A histidine stands amid the aliphatic side chains and open loops of the site considered here, offering both a flat ring for packing and nitrogens for hydrogen bonding. It belongs to the mannitol-specific/ascorbate-specific IIA component of the phosphotransferase system (PTS) of Hafnia alvei.

Target sequence: MSGLISFFPENAFHVVDSVDDWRHAIDIVTAPLTASHRIEARYCTAIKTATQELGPYYVLGAGVAMPHARPEEGVIDTALSMVLVRGGVDFGTGTEKVTILICLAAKDADSHIYAIQALCEILSDGEVINEINNACDALALQEIIKRY

The starting design is a helical minibinder of 85 residues: NLIERVEILKQRAQGTSRYLPDSPDVRRLLRRYRRIVRRFRRVVRRVERRGGRETEEEEEELEQIIRELIQIIVEYFQVFFRGFQ

A model of the two together, with the target as the first chain:
Amino acid sequence: MSGLISFFPENAFHVVDSVDDWRHAIDIVTAPLTASHRIEARYCTAIKTATQELGPYYVLGAGVAMPHARPEEGVIDTALSMVLVRGGVDFGTGTEKVTILICLAAKDADSHIYAIQALCEILSDGEVINEINNACDALALQEIIKRY
Amino acid sequence: NLIERVEILKQRAQGTSRYLPDSPDVRRLLRRYRRIVRRFRRVVRRVERRGGRETEEEEEELEQIIRELIQIIVEYFQVFFRGFQ
Repeated sequence: MSGLISFFPENAFHVVDSVDDWRHAIDIVTAPLTASHRIEARYCTAIKTATQELGPYYVLGAGVAMPHARPEEGVIDTALSMVLVRGGVDFGTGTEKVTILICLAAKDADSHIYAIQALCEILSDGEVINEINNACDALALQEIIKRY
Repeated sequence: NLIERVEILKQRAQGTSRYLPDSPDVRRLLRRYRRIVRRFRRVVRRVERRGGRETEEEEEELEQIIRELIQIIVEYFQVFFRGFQ
């Protein structure tokens, strides 16, 4: 299997209307990776702790965030998970709310280079961003990612 | 459309770098980022002065700028994952 979709385990795509806060958003986007044994639960904790200590370093602008922590903080295998939050998430950056979250679990500094390159290409295209933001369900998100 | 893609990638690169600690590696990447943004601005000014669409040569230059910005973003993630050595 090749392409970006190969990084997403079973049930790694979700669409939700809203979340309570950014911590709730991190819980939602990490949970599929915990359930599929790609991360330990402490990876979710590590992301939240790093957010408090460093600020939301994974908010990339234009409605996108890529939550991640260090490989040694609970990554079992390199993987991705995607959540669309229709109502948006406020990370306190003063920029637009985040609607597209992609959790990145990286086993090491190099194993995910292709995934990040592919995501940058996808998420630089305003039409693709709009298509993702208009997805009606998890299957629609998955079908978009499969094209890449 | 290529100009719009560059604008988005500029946002991403700047956002990714905002919270990284000051280090020689991050400073080098910021210098590369600034050079690429200057290149991009020159292309945009040429297109605007002429009016109309990008030439084939300008499209190639914009595609190169896109590749460079993506590389910078990848390198910021690598710095984060290696632990700032």

All structures and effects on binding described here are a model's plausible estimates, and none has been measured. Each mutant is made from, and compared with, the best design so far, called the incumbent. Replacements are always in the binder.

## Positions 19 and 80

Phenylalanine in place of Tyr19, with tyrosine in place of Phe80, leaves predicted affinity about level. In its loop, Phe19 still touches the target's Leu54 and Tyr57 but leaves Gly55 and Pro56. Tyr80, on the third helix, keeps the old contacts with the target's Tyr57, Ala69, Arg70 and central histidine, His68. Both rings survive, which may explain the tolerance.

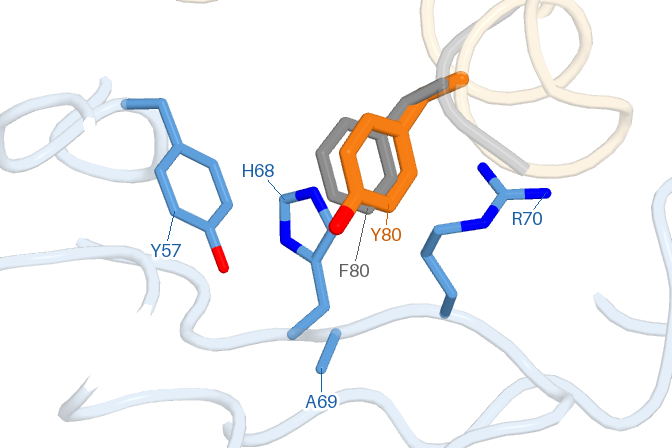
Tyrosine in place of Phe80 near the target's Tyr57, His68, Ala69 and Arg70, with the old side chain gray, the new one orange and target residues blue. Throughout, dashed lines are the polar contacts of just the one model drawn; some don't hold up in repeat predictions, and the text doesn't count them.

## Positions 8 and 80

Serine in place of Ile8 and leucine in place of Phe80 give a large predicted loss. On the first helix, Ile8 rests against the target's Ser124, which the small, polar serine hardly reaches. Leu80 only grazes the target's Tyr57, and its backbone hydrogen bond to Arg70 is gone. Either replacement could be responsible.

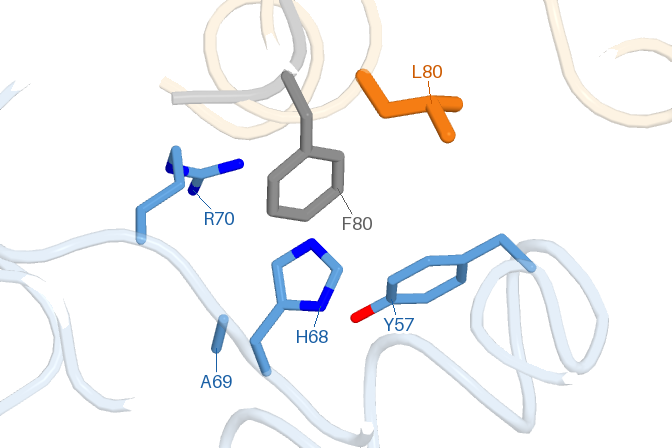
Leucine in place of Phe80, with the target's Tyr57, His68, Ala69 and Arg70.

## Positions 70 and 81

With arginine in place of Ile70 and tryptophan in place of Phe81, the modelled interface deteriorates. Both lie on the third helix. The arginine keeps the target's Cys120 and Glu121 but loses Gln117. The bulkier Trp81 hydrogen bonds to the backbone of the target's Ala106 while giving up His68 and Leu104. Their effects cannot be separated.

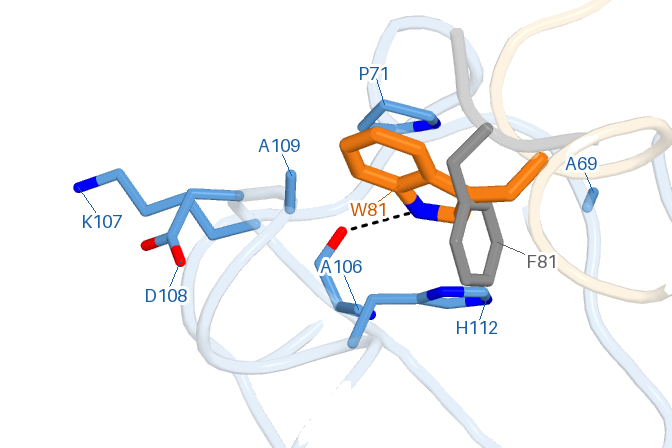
Tryptophan in place of Phe81, with the target's Pro71, Ala106, Asp108, Ala109 and His112.

## Positions 8 and 70

A mutant with phenylalanine in place of Ile8 and leucine in place of Ile70 is expected to be a much weaker binder. Phe8 keeps the target's Ser124 and adds Ala62 and Gly126, while Leu70 loses Gln117. Isoleucine's branched shape may suit one or both positions, but these modest contact changes do not explain so large a drop.

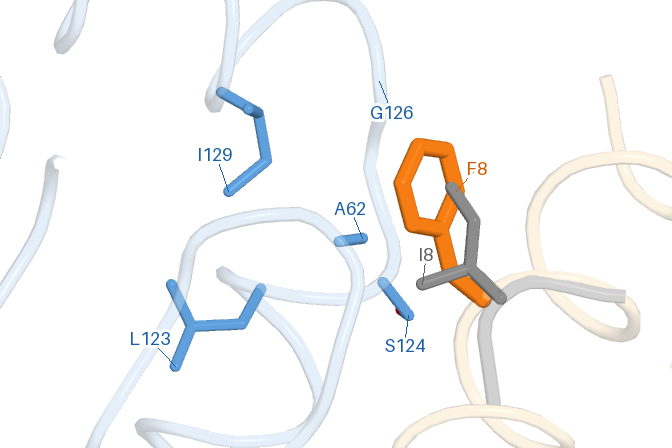
Phenylalanine in place of Ile8, with the target's Ala62, Ser124 and Gly126.

## Position 5

Leucine in place of Arg5 comes out far behind in the prediction. Arg5, on the first helix, lies against the target's Ser124 and hydrogen bonds to it, something a leucine side chain cannot do. The mutant cannot be placed reliably on the target, suggesting that the long, polar arginine helps position the binder.

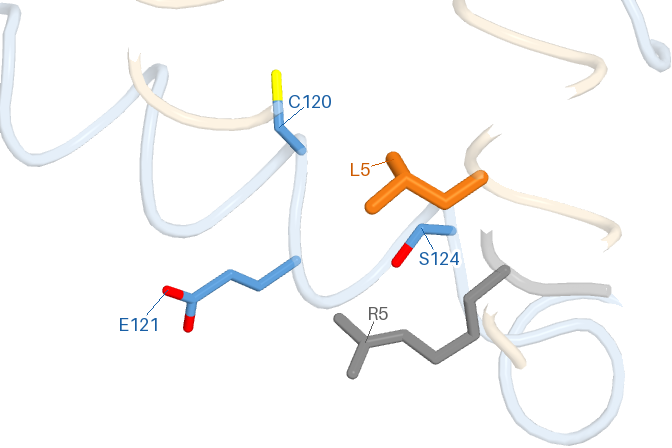
Leucine in place of Arg5, laid onto the earlier design's pose beside the target's Cys120, Glu121 and Ser124.

## Position 74

Threonine in place of Val74 makes little difference to predicted affinity. This third-helix residue retains the target's Ile113 and Gln117 but loses Ile116. Threonine has nearly the shape of valine, which apparently suffices despite its hydroxyl.

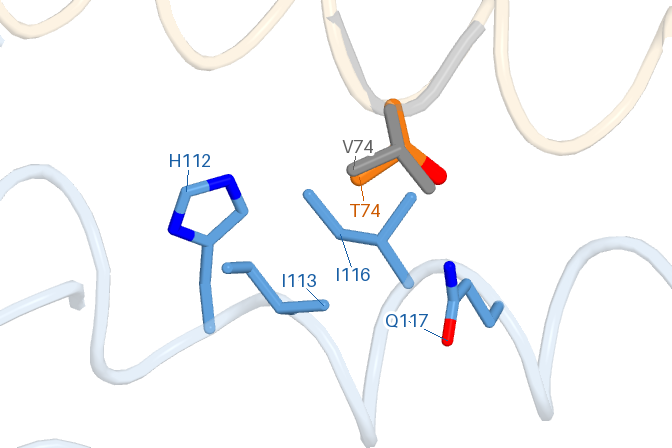
Threonine in place of Val74, with the target's Ile113, Ile116 and Gln117.

## Position 9

Asparagine in place of Leu9 brings neither a clear predicted gain nor a loss. On the first helix, packing against the target's Ser124 gives way to a hydrogen bond. The binder's Arg5 meanwhile loses its own bond to that serine, so the changes may cancel.

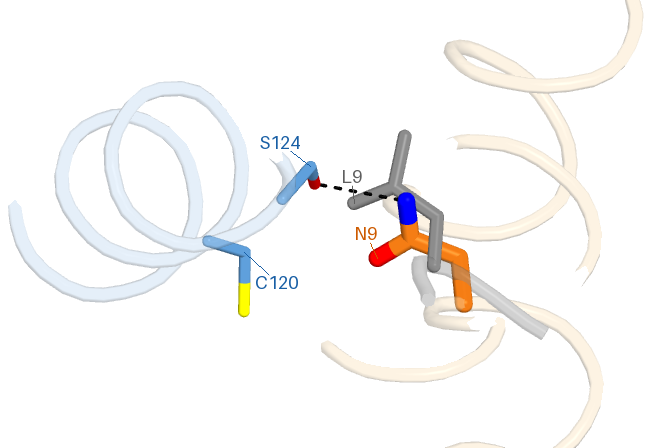
Asparagine in place of Leu9, with the target's Cys120 and Ser124.

## Positions 70 and 83

Predicted affinity is lower with glycine in place of Ile70 and alanine in place of Gly83. Glycine abandons the target's Gln117, Cys120 and Glu121, and generally destabilizes helices. Loop position 83 only brushes the target before and after, making the missing isoleucine the likelier cause.

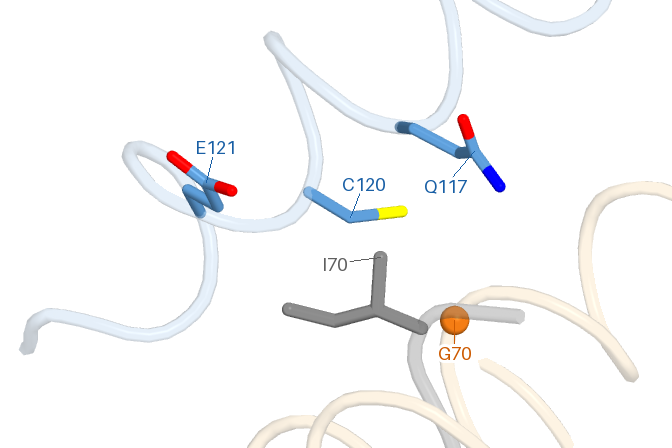
Glycine in place of Ile70, with the target's Gln117, Cys120 and Glu121.

## Positions 12 and 16

Methionine in place of Arg12 and alanine in place of Thr16 yield a predicted gain. Both sit on the first helix. Arg12 contacts the target's Leu60 and Val64 and bonds to the backbone of Gly61 and Leu123; the flexible, nonpolar methionine settles against Leu60 and Cys120. Position 16 makes only glancing contact either way, though alanine favors a helix more than threonine does. The binder's Arg5 also gains a bond to the backbone of the target's Glu121. This mutant becomes the incumbent.

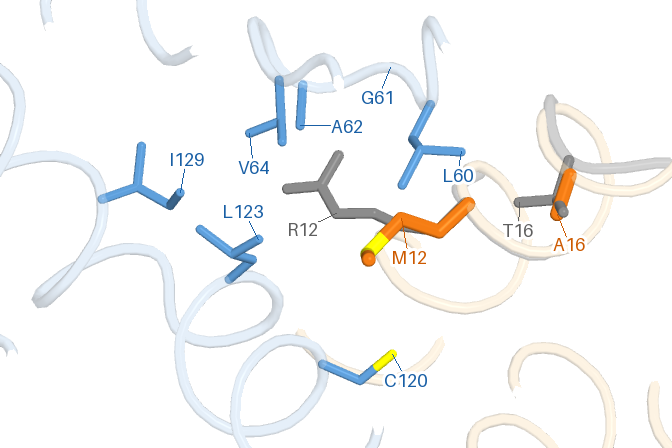
Methionine and alanine in place of Arg12 and Thr16, with the target's Leu60, Gly61, Val64, Cys120 and Leu123.

## Position 81

With tyrosine in place of Phe81, the modelled interface improves. The ring keeps the target's Pro71, Ala106, Ala109 and His112, leaves His68 and Leu104, and adds Asp108. Tyr81 also hydrogen bonds to the backbone of the target's Ala106, Lys107 and Asp108. Its hydroxyl probably supplies the polar partner that this loop can use and phenylalanine lacks. Nearby, the binder's Gln78 shifts its hydrogen bond from the target's Asp110 to His112. The replacement is carried forward.

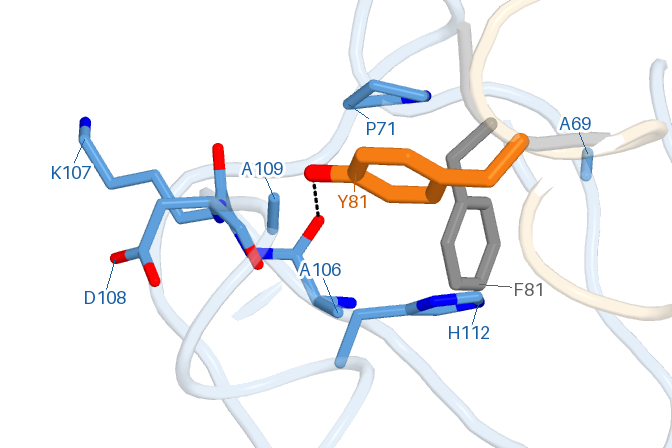
Tyrosine in place of Phe81, with the target's Pro71, Ala106, Lys107, Asp108, Ala109 and His112.

## Positions 77 and 78

Arginine in place of Phe77 and serine in place of Gln78 leave predicted affinity far lower. From the third helix, Phe77 covers the target's Leu60, Met66, His68 and Ile116. Arginine bonds to His68 and keeps Ile116, but brings charge to a mostly nonpolar patch and loses Leu60 and Met66. Ser78 gives up the bond to the target's His112 and scarcely reaches Ile113. Both may contribute.

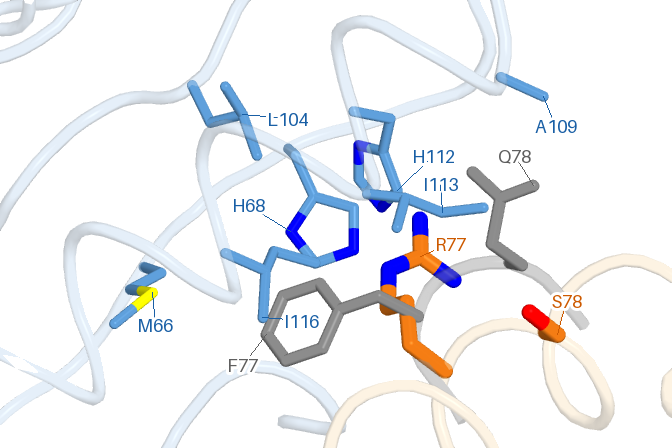
Arginine and serine in place of Phe77 and Gln78, with the target's Met66, His68, His112, Ile113 and Ile116.

## Positions 77 and 82

Leucine in place of Phe77, with histidine in place of Arg82, draws roughly level in the prediction. Leu77 loses the target's Met66 but still covers Leu60, His68 and Ile116. At the end of the same helix, His82 lacks the former backbone bond to the target's Arg70, with no evident net cost.

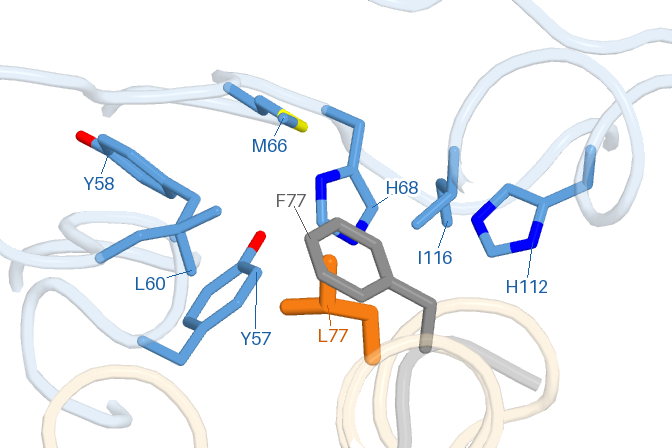
Leucine in place of Phe77, with the target's Leu60, Met66, His68 and Ile116.

## Position 77

Leucine in place of Phe77, now alone, also leaves predicted affinity essentially unchanged. It again touches the target's Leu60, His68 and Ile116. This patch seems to accept a sizeable nonpolar side chain whether or not it is aromatic.

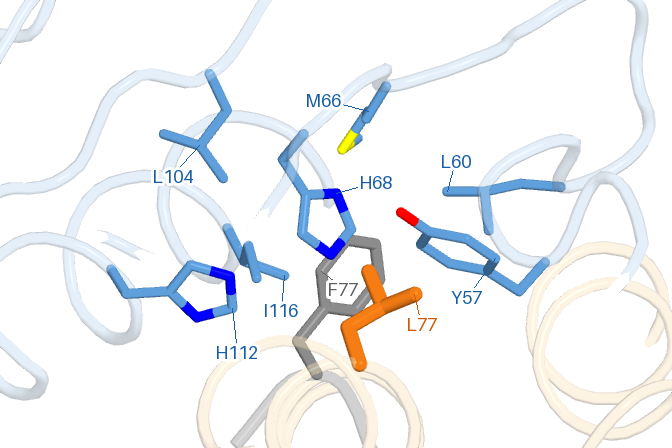
Leucine alone in place of Phe77, with the target's Leu60, Met66, His68 and Ile116.

## Position 12

Arginine in place of Met12 is expected to bind about as well as the incumbent. It trades the target's Cys120 for Val64 and recovers the bonds to the backbone of Gly61 and Leu123. Since this reversal costs little, Ala16 may account for the earlier paired gain, although Tyr81 has since changed the background.

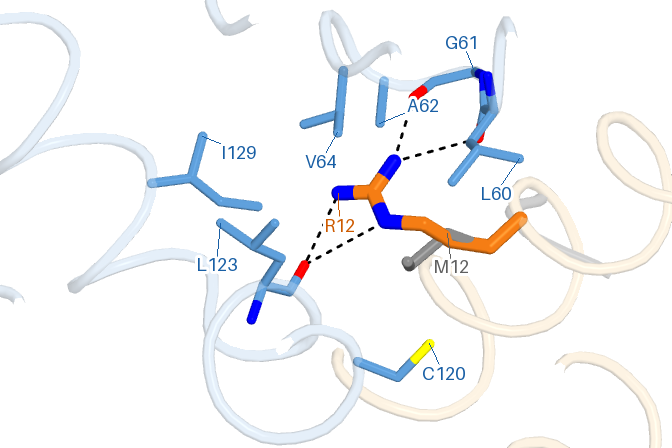
Arginine in place of Met12, with the target's Leu60, Gly61, Val64, Cys120 and Leu123.

## Positions 11 and 74

Leucine in place of Gln11 and tyrosine in place of Val74 produce a predicted loss. On the first helix, leucine cannot preserve the glutamine's hydrogen bond to the backbone of the target's Ala62. Tyr74 keeps the target's Ile113 and Ile116 but loses Gln117, and the binder's Gln78 and Tyr81 both shed contacts. The lost bond, crowding by the ring, or both could be the cause.

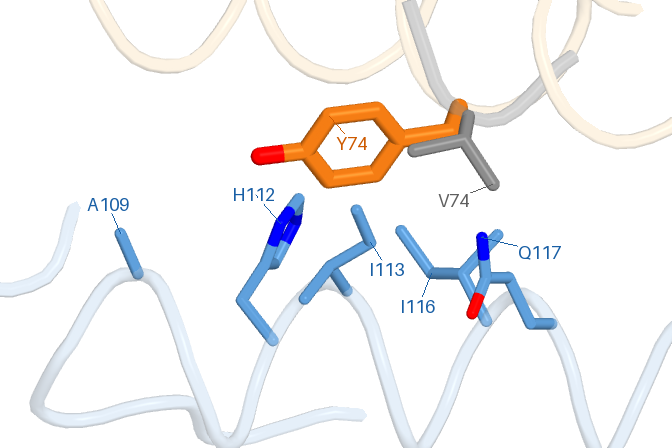
Tyrosine in place of Val74, with the target's Ile113, Ile116 and Gln117.

## Positions 12 and 41

Tyrosine in place of Met12, with asparagine in place of Arg41, comes out ahead in the prediction. Tyr12 leaves the target's Cys120, spreads across Leu60, Gly61, Val64 and Leu123, and hydrogen bonds to the backbone of Leu123. It thus combines broad nonpolar packing with a polar attachment. Position 41, on the second helix, has no lasting contact with the target in either form, so tyrosine is the likelier source, though it is not tested alone. Both replacements enter the incumbent.

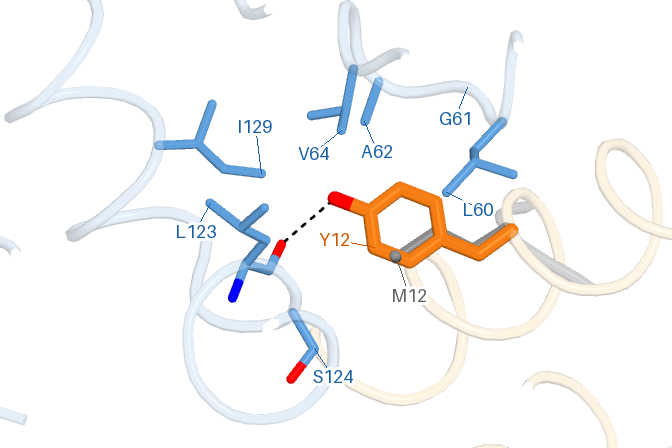
Tyrosine in place of Met12, with the target's Leu60, Gly61, Val64 and Leu123.

## Position 80

Valine in place of Phe80 leaves the modelled interface about as good as before. It keeps the target's Tyr57 and His68 while losing Ala69 and the backbone bond to Arg70. A ring is apparently dispensable here, which points toward Ser8 in the earlier loss with Leu80, though both the residue and the background differ. Phe80 stays.

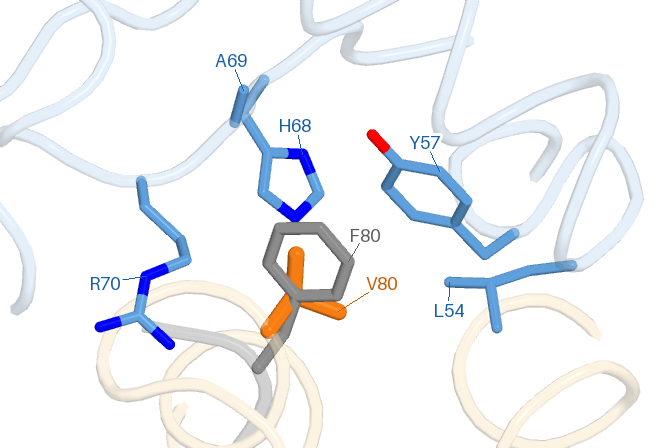
Valine in place of Phe80, with the target's Tyr57, His68, Ala69 and Arg70.

## The resulting design

The best design carries tyrosine in place of Arg12, alanine in place of Thr16, asparagine in place of Arg41 and tyrosine in place of Phe81. It is expected to be a much stronger binder than the starting design, and its interface is modelled with confidence.

Final sequence: NLIERVEILKQYAQGASRYLPDSPDVRRLLRRYRRIVRRFNRVVRRVERRGGRETEEEEEELEQIIRELIQIIVEYFQVFYRGFQ

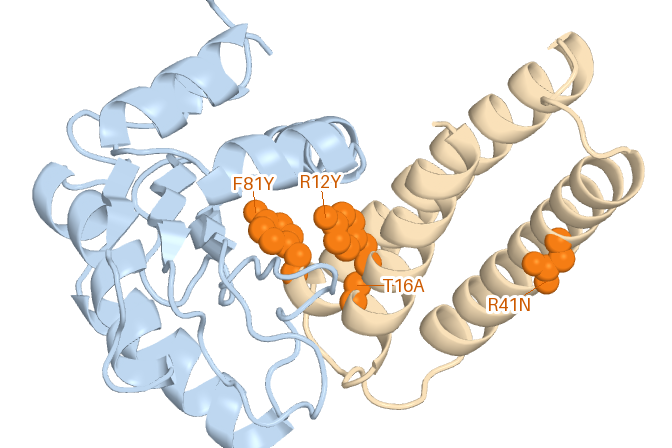
The final complex, with the target pale blue, the binder pale orange and side chains that differ from the start as orange spheres.

## What the target wants

The predictions favor an interface carried by the binder's first and third helices, with tyrosines at 12 and 81 that pack on nonpolar residues while bonding to the target's backbone. They favor arginine at 5, against the target's Ser124, and a sizeable nonpolar residue at 77, beside its His68. Ile8, Gln11, Ile70 and Gln78 are best retained, although the evidence for each comes from paired replacements. Alanine suits position 16, a small branched residue suits 74, and positions 9, 19, 80 and 82 allow some latitude.

The clearest predicted liability is leucine at 5. With less certainty, the predictions also discourage charge at 77, a bulky ring at 74, and shrinking or reshaping the isoleucines at 8 and 70.